The target is reverse rubrerythrin-1.

Target sequence: MAFADEHVIGVAKGCDEEMIKDLNNHFMGECTEVGMYLAMSRQADREGYPEIAEAFKRYAWEEAEHASRFAELLGDCVWDTKTNLQKRKDAEQGACEDKKRIATRAKALNLDAIHDTVHEMCKDEARHGKGFEGLYNRYFGE

Starting minibinder sequence: QEVSILEILDVADELFARNLDYIYFYDIVEMLSDVDSQEDKTEMLEILQEFLNNSDPDDEELFDRFESLADKIIDAYFEQQ

Predicted complex (target, then binder):
């Protein structure tokens, strides 16, 4: 199940609309739950419940594993590694620019917590994009 | 003497090969390649070489040096965007 089973990538392409819709809905739901559970883990930690915080972290990762399997079945966002690196480098750059826009607006509205949070994420996006570019150049470029 | 990004990348590659958790060091060196600062290149090379040569997992001063430099590099890179 967990090993290089490339034969499942995109097998949902050709299924009826109901099957594809169900897989997409669960893909999105599982992705959403990853963020929710990690936030709830931090809340449990702040309240002094380390066992509960750990459970949320572990379950968040399990939801991420589920989401990755749905992404493979759907085949709309998983390609070969060279292609993935190219696409994600560009995507990280675009995400950084959009987060800059959001942070700038938050600053203008005096929403300091939102500004600070999104601004730091924007720096992470820039770093991710640069990291993907470096990996692409080392393995596939010149 | 002038430090090249290639020298720094060689050290980062060796650290990453030892432990994938050093991916963060590698990311910062990639950003440094676009920030024109020989001072920062010199300091990064010294820090990464010390990580290679130092097996003390509790060297908090070394980690603090790296984090301080990394923040400087990230901010400089971000300001160029």
């Amino acid at each position: 199940m967990a090993f290089a089973d490339e034969h499942v990538i995109g097998v949902a392409k050709g299924c009826d609309e109901e099957m594809i819709k169900d897989l997409n809905n669960h893909f999105m739901g599982e992705c959403t739950e990853v963020g929710m559970y990690l936030a709830m883990s931090r809340q449990a930690d702040r309240e002094g419940y380390p066992e509960i915080a750990e459970a949320f972290k572990r379950y968040a990762w399990e939801e991420a594993e589920h989401a990755s399997r749905f992404a493979e079945l759907l085949g709309d966002c998983v390609w070969d590694t060279k292609t993935n690196l190219q696409k994600r480098k560009d995507a990280e750059q675009g995400a950084c620019e959009d987060k800059k826009r959001i942070a700038t607006r938050a600053k203008a509205l005096n929403l300091d917590a939102i500004h600070d949070t999104v601004h730091e994420m924007c720096k992470d996006e820039a770093r991710h994009g640069k990291g993907f570019e470096g990996l692409y150049n080392r393995y596939f470029g010149e | 003497q002038e430090v090249s990004i290639l020298e720094i990348l060689d050290v980062a590659d060796e650290l990453f090969a030892r432990n994938l958790d050093y991916i963060y060091f590698y990311d910062i060196v990639e950003m440094l390649s676009d920030v024109d600062s020989q001072e920062d290149k010199t300091e990064m090379l010294e820090i990464l070489q010390e990580f290679l040569n130092n097996s003390d997992p509790d060297d908090e001063e070394l980690f603090d040096r790296f984090e301080s430099l990394a923040d400087k590099i990230i901010d400089a890179y971000f300001e160029q965007q």

All structures and binding outcomes described here are computational predictions, and none has been measured experimentally.

## Design 1: D27F/F78L

The binder mutations D27F/F78L score below the starting sequence, which is the initial baseline. They replace an acid in helix 2 with an aromatic ring, and a ring in helix 4 with a smaller aliphatic side chain. Neither sequence is placed reliably on the target, so contacts cannot explain the difference.

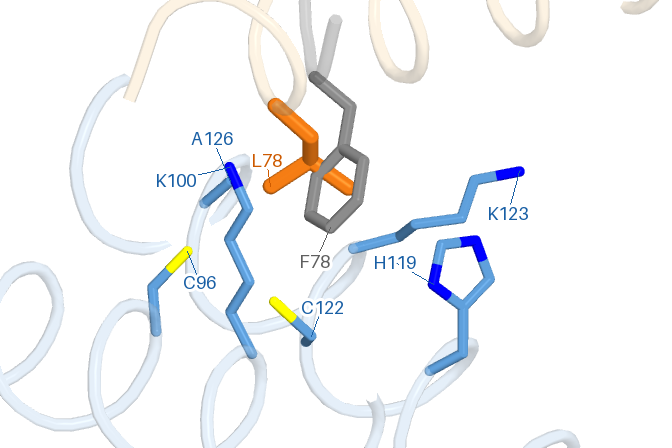
F78L near target K100, H119, C122 and K123, with the old side chain in gray, the new one in orange and target residues in blue. These views use one predicted model apiece and draw its polar contacts as dashes; the discussion ignores those that don't recur across predictions.

## Design 2: M31F/D34N/F78Y

M31F/D34N/F78Y is predicted to bind worse than the baseline. Helix 2 trades a flexible methionine for a rigid ring and loses a negative charge, while position 78 gains a hydroxyl. The binding mode remains uncertain, and the starting sequence is kept.

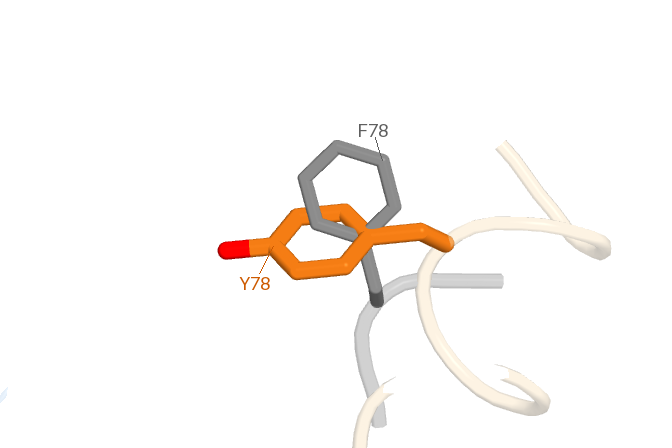
F78Y, with the old binder overlaid on the new pose and no target residue close enough to draw.

## Design 3: D75E/Q81V

Combining D75E with Q81V also scores below the baseline. The first mutation lengthens an acidic side chain in helix 4, and the second removes a polar amide from the binder's C-terminal end. Without a dependable model of the complex, their effects cannot be traced.

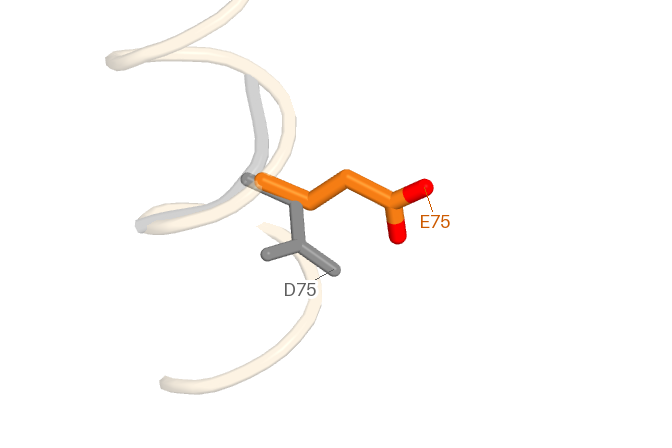
D75E, with the old binder superimposed on the new pose and no target residue within drawing range.

## Design 4: M44L/D75E

M44L/D75E is predicted to bind better and becomes the baseline. The binder now adopts a defined position, with E75 forming a salt bridge to target K123. Glutamate's extra methylene may help the carboxylate reach that lysine. L44, in helix 3, makes no consistent contact with the target but could influence the binder's fold. Since D75E was also part of the lower-scoring design 3, it cannot be given the credit alone.

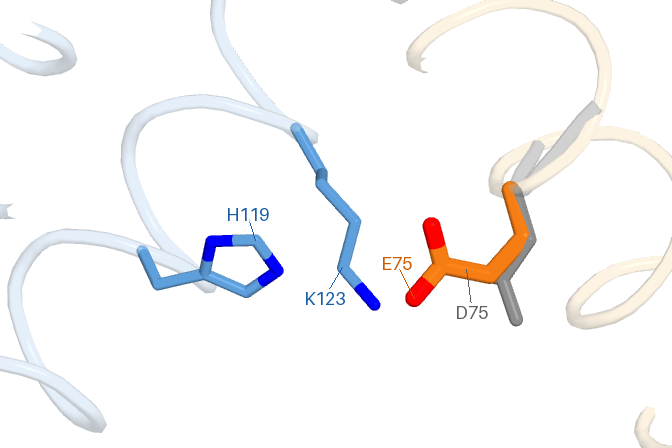
D75E beside target H119 and K123.

## Design 5: S33A/I74L/F78Y

With S33A/I74L/F78Y, the design falls far below the baseline and no longer docks reliably. In the baseline, S33 only grazes target K130, whereas I74 rests against target K123 and F78 against target K100, H119, C122 and K123. Reshaping these neighbors in helix 4 and adding a hydroxyl may spoil a close nonpolar fit, although S33A could also contribute.

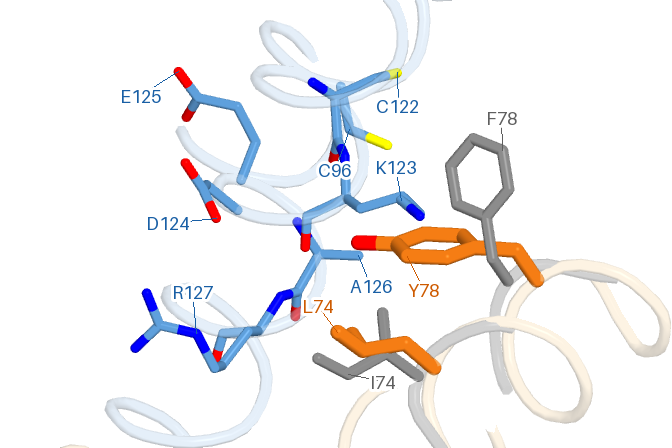
F78Y and I74L overlaid on the earlier design's pose, near target C96, C122, K123 and A126.

## Design 6: V29A

The single mutation V29A is predicted to bind far worse, and the pose becomes uncertain. V29 lies in helix 2 and has no persistent target contact, so the interface offers no direct explanation. Trimming it to alanine may remove internal packing that holds the helix in place.

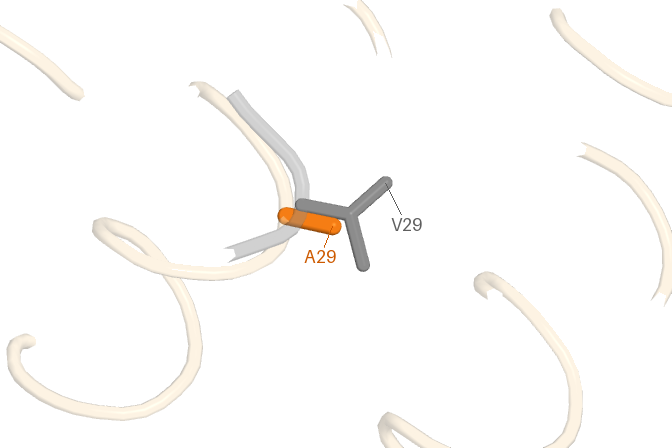
V29A superimposed on the earlier design's pose, with no target residue near enough to show.

## Design 7: E30N/E75D

E30N/E75D scores below the baseline. Before the change, E30 in helix 2 lies against target K130 and G134, and E75 pairs with target K123. Afterward, the binder has no well-defined placement. Both replacements are shorter and N30 is uncharged, so lost reach or weaker attraction to the lysines is plausible, but the two effects are not separated.

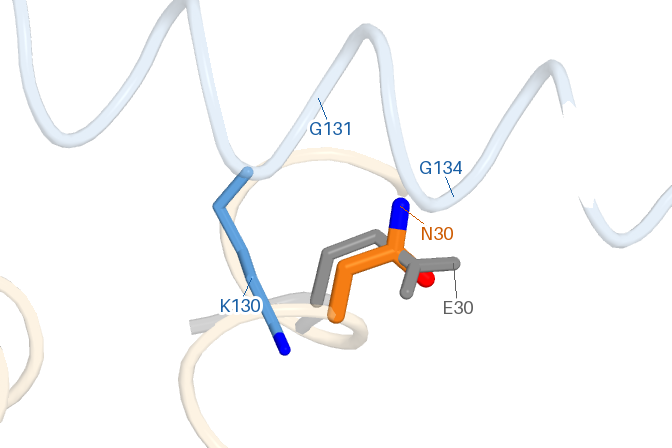
E30N with target K130, G131 and G134.

## Design 8: D13E

On its own, D13E is predicted to bind worse than the baseline. D13, in helix 1, both packs against target R138 and forms a salt bridge with it, while the mutant yields no trustworthy pose. The charge is conserved, which suggests that the longer side chain is less well accommodated in this background.

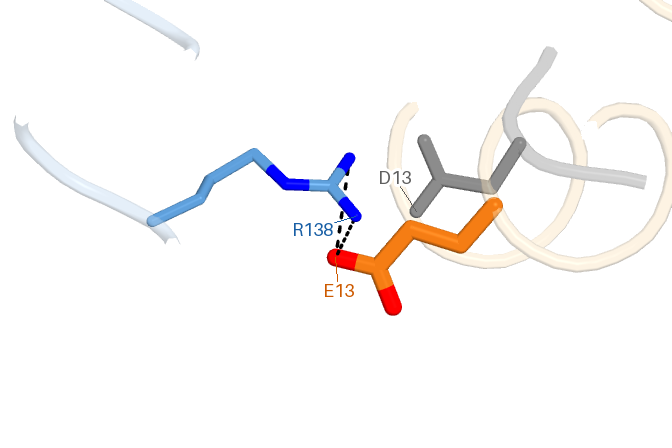
D13E next to target R138.

## Design 9: A17G

A17G scores far below the baseline, leaving the binder's position unresolved. A17 makes no lasting contact with the target, so any effect is probably indirect. Alanine favors helices and glycine tends to destabilize them, and a looser helix 1 could displace nearby D13 from target R138.

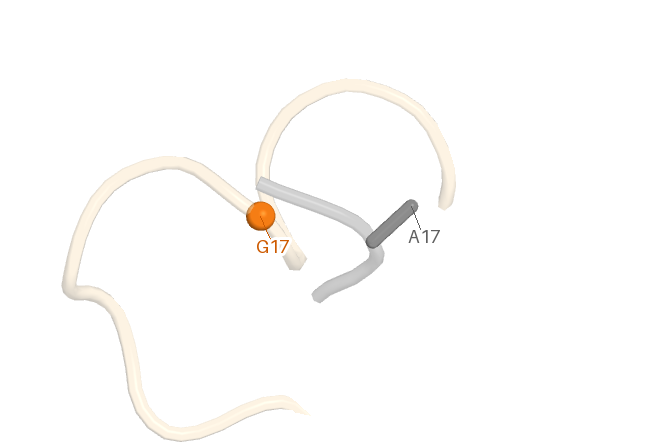
A17G mapped onto the earlier design's pose, with no target residue close enough to draw.

## Design 10: Y26F

Y26F scores about the same as the baseline and is not carried forward. Y26, in helix 2, packs against target G134 and L135 and hydrogen bonds to their backbone. F26 gives up that hydrogen bonding but keeps the packing and extends it to target G131 and R138. The broader ring contact may offset the missing hydroxyl.

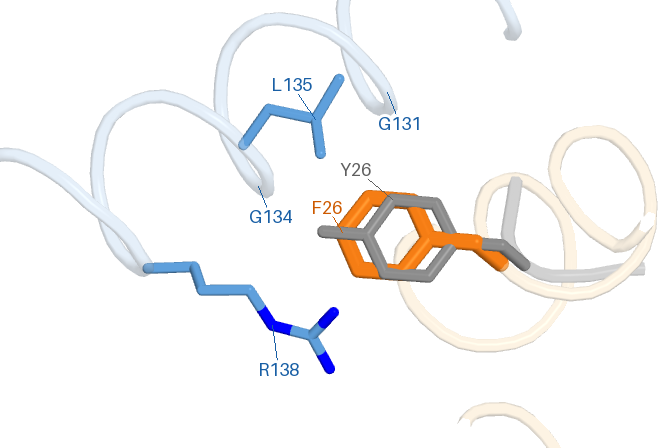
Y26F among target G131, G134, L135 and R138.

## Design 11: D13E/I23L/F78I

The triple mutation D13E/I23L/F78I scores above the baseline and replaces it. I78 has a narrower footprint than F78, retaining the packing against target C122, and its backbone now hydrogen bonds to target K100. Elsewhere in helix 4, D71 gains a salt bridge to target K123, while E75 packs against that lysine and hydrogen bonds to target H119. The smaller residue at 78 may allow the helix to settle more favorably.

There are losses as well. E13 still touches target R138 but lacks the salt bridge, and Y26 no longer hydrogen bonds to target L135. Position 23 makes no regular target contact as either residue. All three mutations are retained, with their individual contributions unresolved.

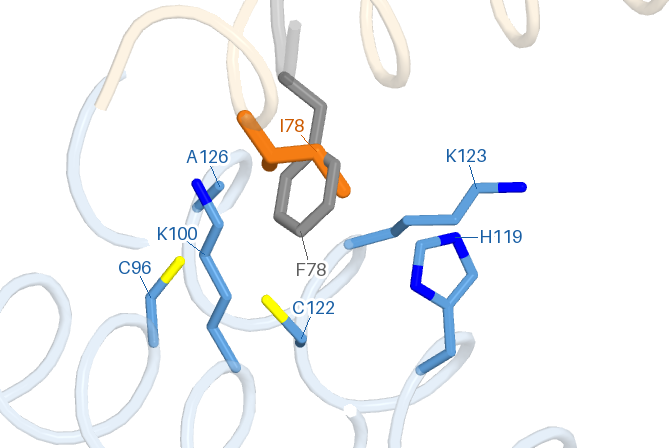
F78I surrounded by target C96, K100, H119, C122, K123 and A126.

## Design 12: E75S

E75S is predicted to bind far worse than the new baseline, with no credible pose remaining. E75 hydrogen bonds to target H119 and meets target K123 through both packing and a salt bridge. Serine is short and neutral, so it probably cannot maintain these interactions. It also removes a like-charge approach to target E120, but any relief appears too small to compensate.

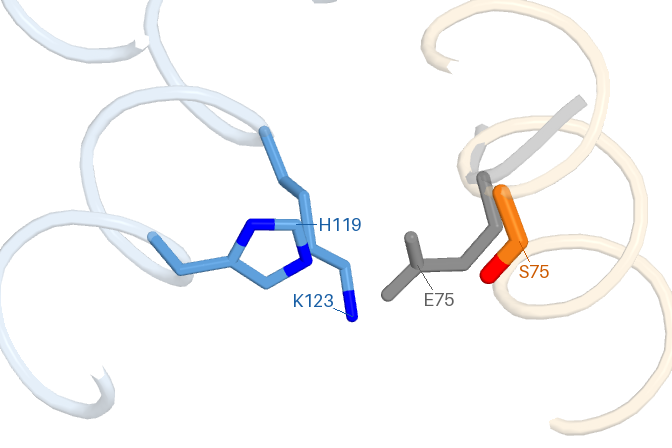
E75S overlaid on the earlier design's pose, beside target H119 and K123.

## Design 13: D71V/Y77F

A large drop below the baseline follows D71V/Y77F, and the docking becomes unreliable. Both positions lie in helix 4, where D71 forms a salt bridge with target K123 and Y77 lies against target A126 and K130. Valine cannot pair with a charge and favors helices only weakly, while phenylalanine keeps the ring but lacks the hydroxyl. Losing the salt bridge is a plausible cause, though neither mutation is tested alone.

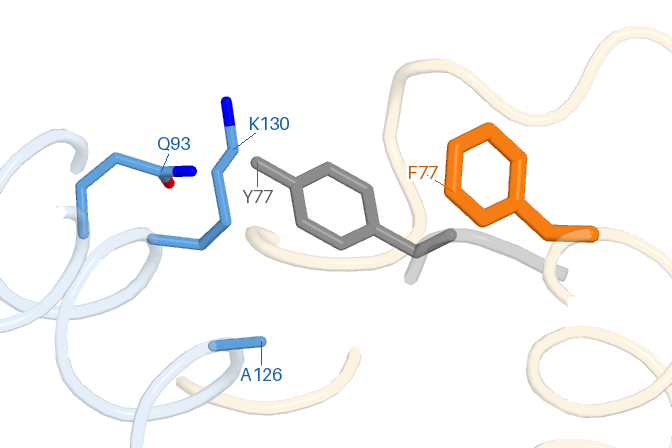
Y77F placed on the earlier design's pose, with target Q93, A126 and K130.

## Design 14: Y26F

Applied to the current baseline, Y26F is predicted to bind better and is kept. The ring still packs against target G134 and L135, the hydrogen bond to the G134 backbone disappears, and binder E13 gains a salt bridge with target R138.

The same mutation made little difference in design 10. Here the tyrosine had already lost its bond to target L135, so removing the hydroxyl may cost less, and the restored charge pair may tip the balance. A mutation's effect can thus depend on the surrounding sequence.

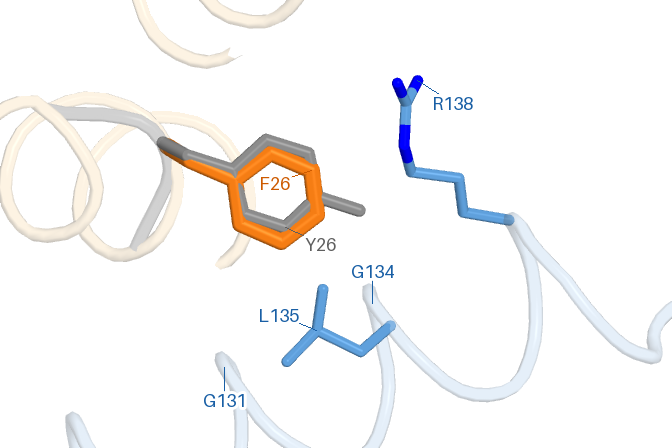
Y26F shown with target G131, G134, L135 and R138.

## Design 15: Q49R/F63R

Q49R/F63R scores far below the baseline. Neither position, in helices 3 and 4 respectively, contacts the target consistently before or after mutation. Nevertheless, E13 loses both its packing and its salt bridge with target R138, and F26 no longer rests on target G134. Replacing a hydrophobic ring with arginine may disturb the binder's core, and the added positive charge may be unfavorable near a basic target surface.

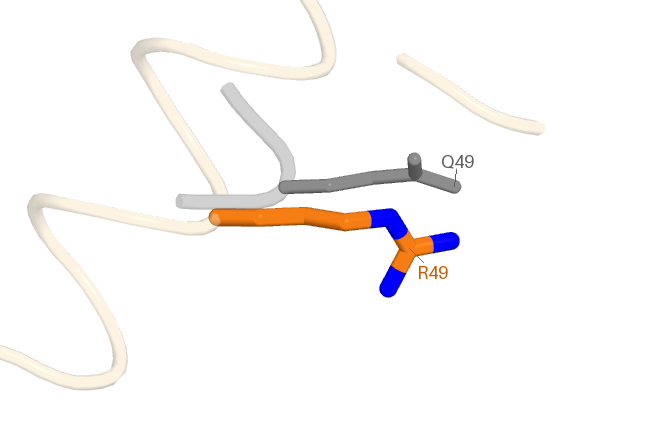
Q49R, with no target residue within drawing range.

## Design 16: Y24F

Removing a hydroxyl through Y24F gives a design predicted to bind far worse than the baseline. Y24, in helix 2, packs against target R127, whereas the mutant has no dependable pose. Phenylalanine could in principle pack similarly, and no hydrogen bond from Y24 to the target is seen, so the contacts do not account for the size of the loss.

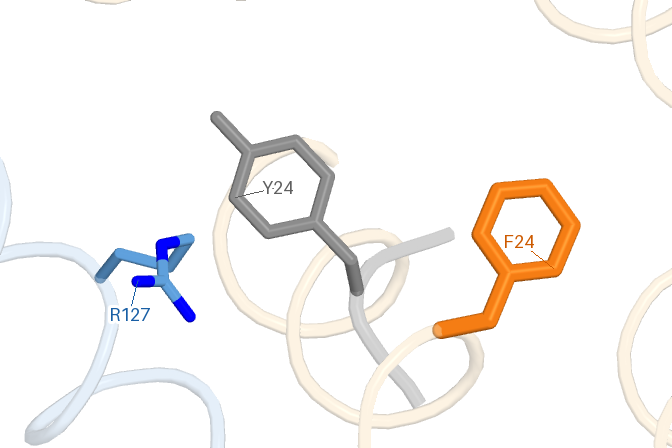
Y24F superimposed on the earlier design's pose, next to target R127.

## Design 17: S33K

S33K scores above the baseline and is adopted. S33, in helix 2, only brushes target K130, and K33 makes no sustained target contact, so no new interaction explains the gain. Lysine favors helices more than serine does and might pair with nearby binder acids, which could stabilize this part of the fold.

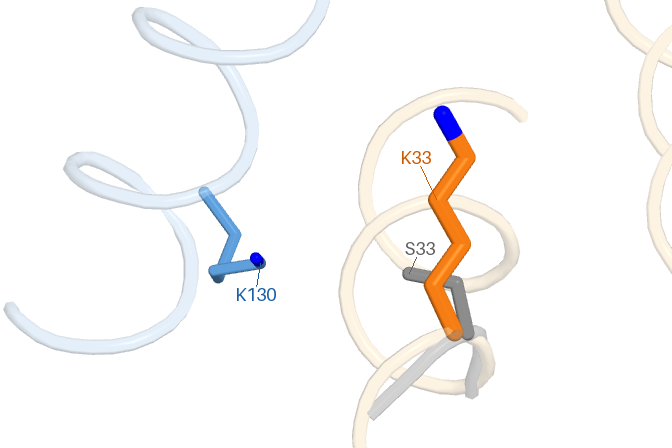
S33K near target K130.

## Design 18: D64S/L69V

Predicted binding is essentially unchanged by D64S/L69V, and the baseline stands. Both positions are in helix 4, and neither the old nor the new residues engage the target consistently. Losing this charge and shortening this hydrophobic side chain appear to be tolerated together.

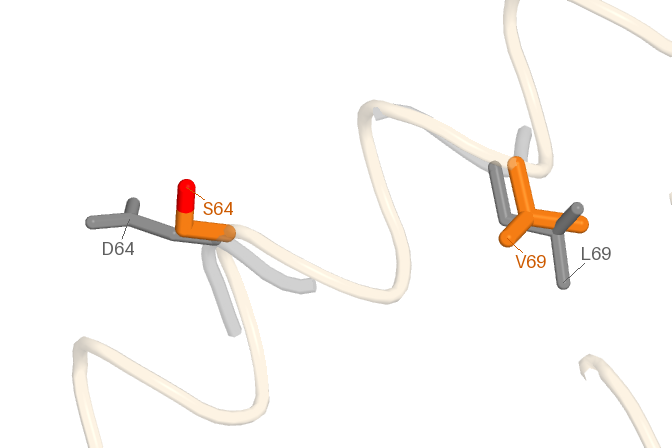
D64S and L69V, with no target residue near enough to show.

## Design 19: E13L/F26K

E13L/F26K is predicted to bind far worse than the baseline, and the complex is no longer modelled with confidence. Leucine cannot reproduce the salt bridge from E13 to target R138. Lysine replaces the ring that covered target G134 and L135 and brings a positive charge near that same arginine. Either change could account for the loss.

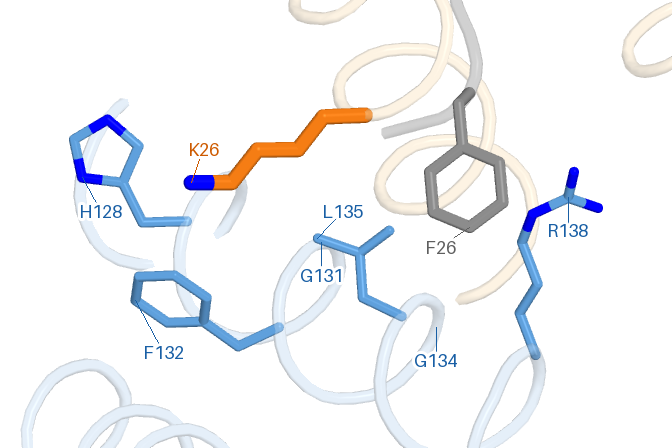
F26K overlaid on the earlier design's pose, near target G131, G134, L135 and R138.

## What the predictions favor

The best design overall is design 17, which carries D13E/I23L/Y26F/S33K/M44L/D75E/F78I. It scores far above the starting sequence and has a confidently predicted interface.

Final sequence: QEVSILEILDVAEELFARNLDYLYFFDIVEMLKDVDSQEDKTELLEILQEFLNNSDPDDEELFDRFESLADKIIEAYIEQQ

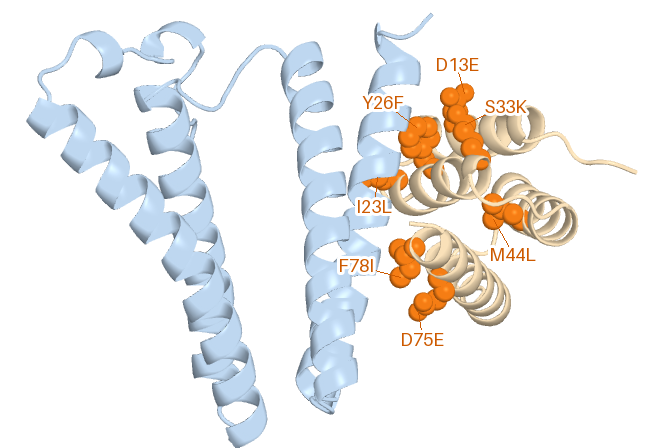
The final complex, with the target in pale blue, the binder in pale orange and side chains that differ from the start as orange spheres.

The modelled site is helical and rich in basic residues, and the predictions favor acidic binder side chains positioned to meet them. E13 pairs with target R138, D27 with target R127, D34 with target K130, and both D71 and E75 with target K123. Position 75 appears to suit a long acid that can also reach target H119, while the preferred length at position 13 seems to depend on context.

Packing complements these charges. The models favor phenylalanine at binder position 26, against target G134 and L135, and tyrosine at 24, against target R127. Binder E30, M31, I74 and Y77 cover the target stretch from K123 to G134, although none is varied alone. At the binder's C-terminal end, the backbones of I78 and Q81 hydrogen bond to target K100, and Q81 also bonds to target Q93.

The predictions argue against removing the interface acids, replacing the ring at 26 with a positive charge, or stripping the hydroxyl from Y24. They also disfavor changes likely to weaken the binder's fold, such as glycine at 17, alanine at 29 or the paired arginines at 49 and 63, even though these positions make no consistent contact with the target.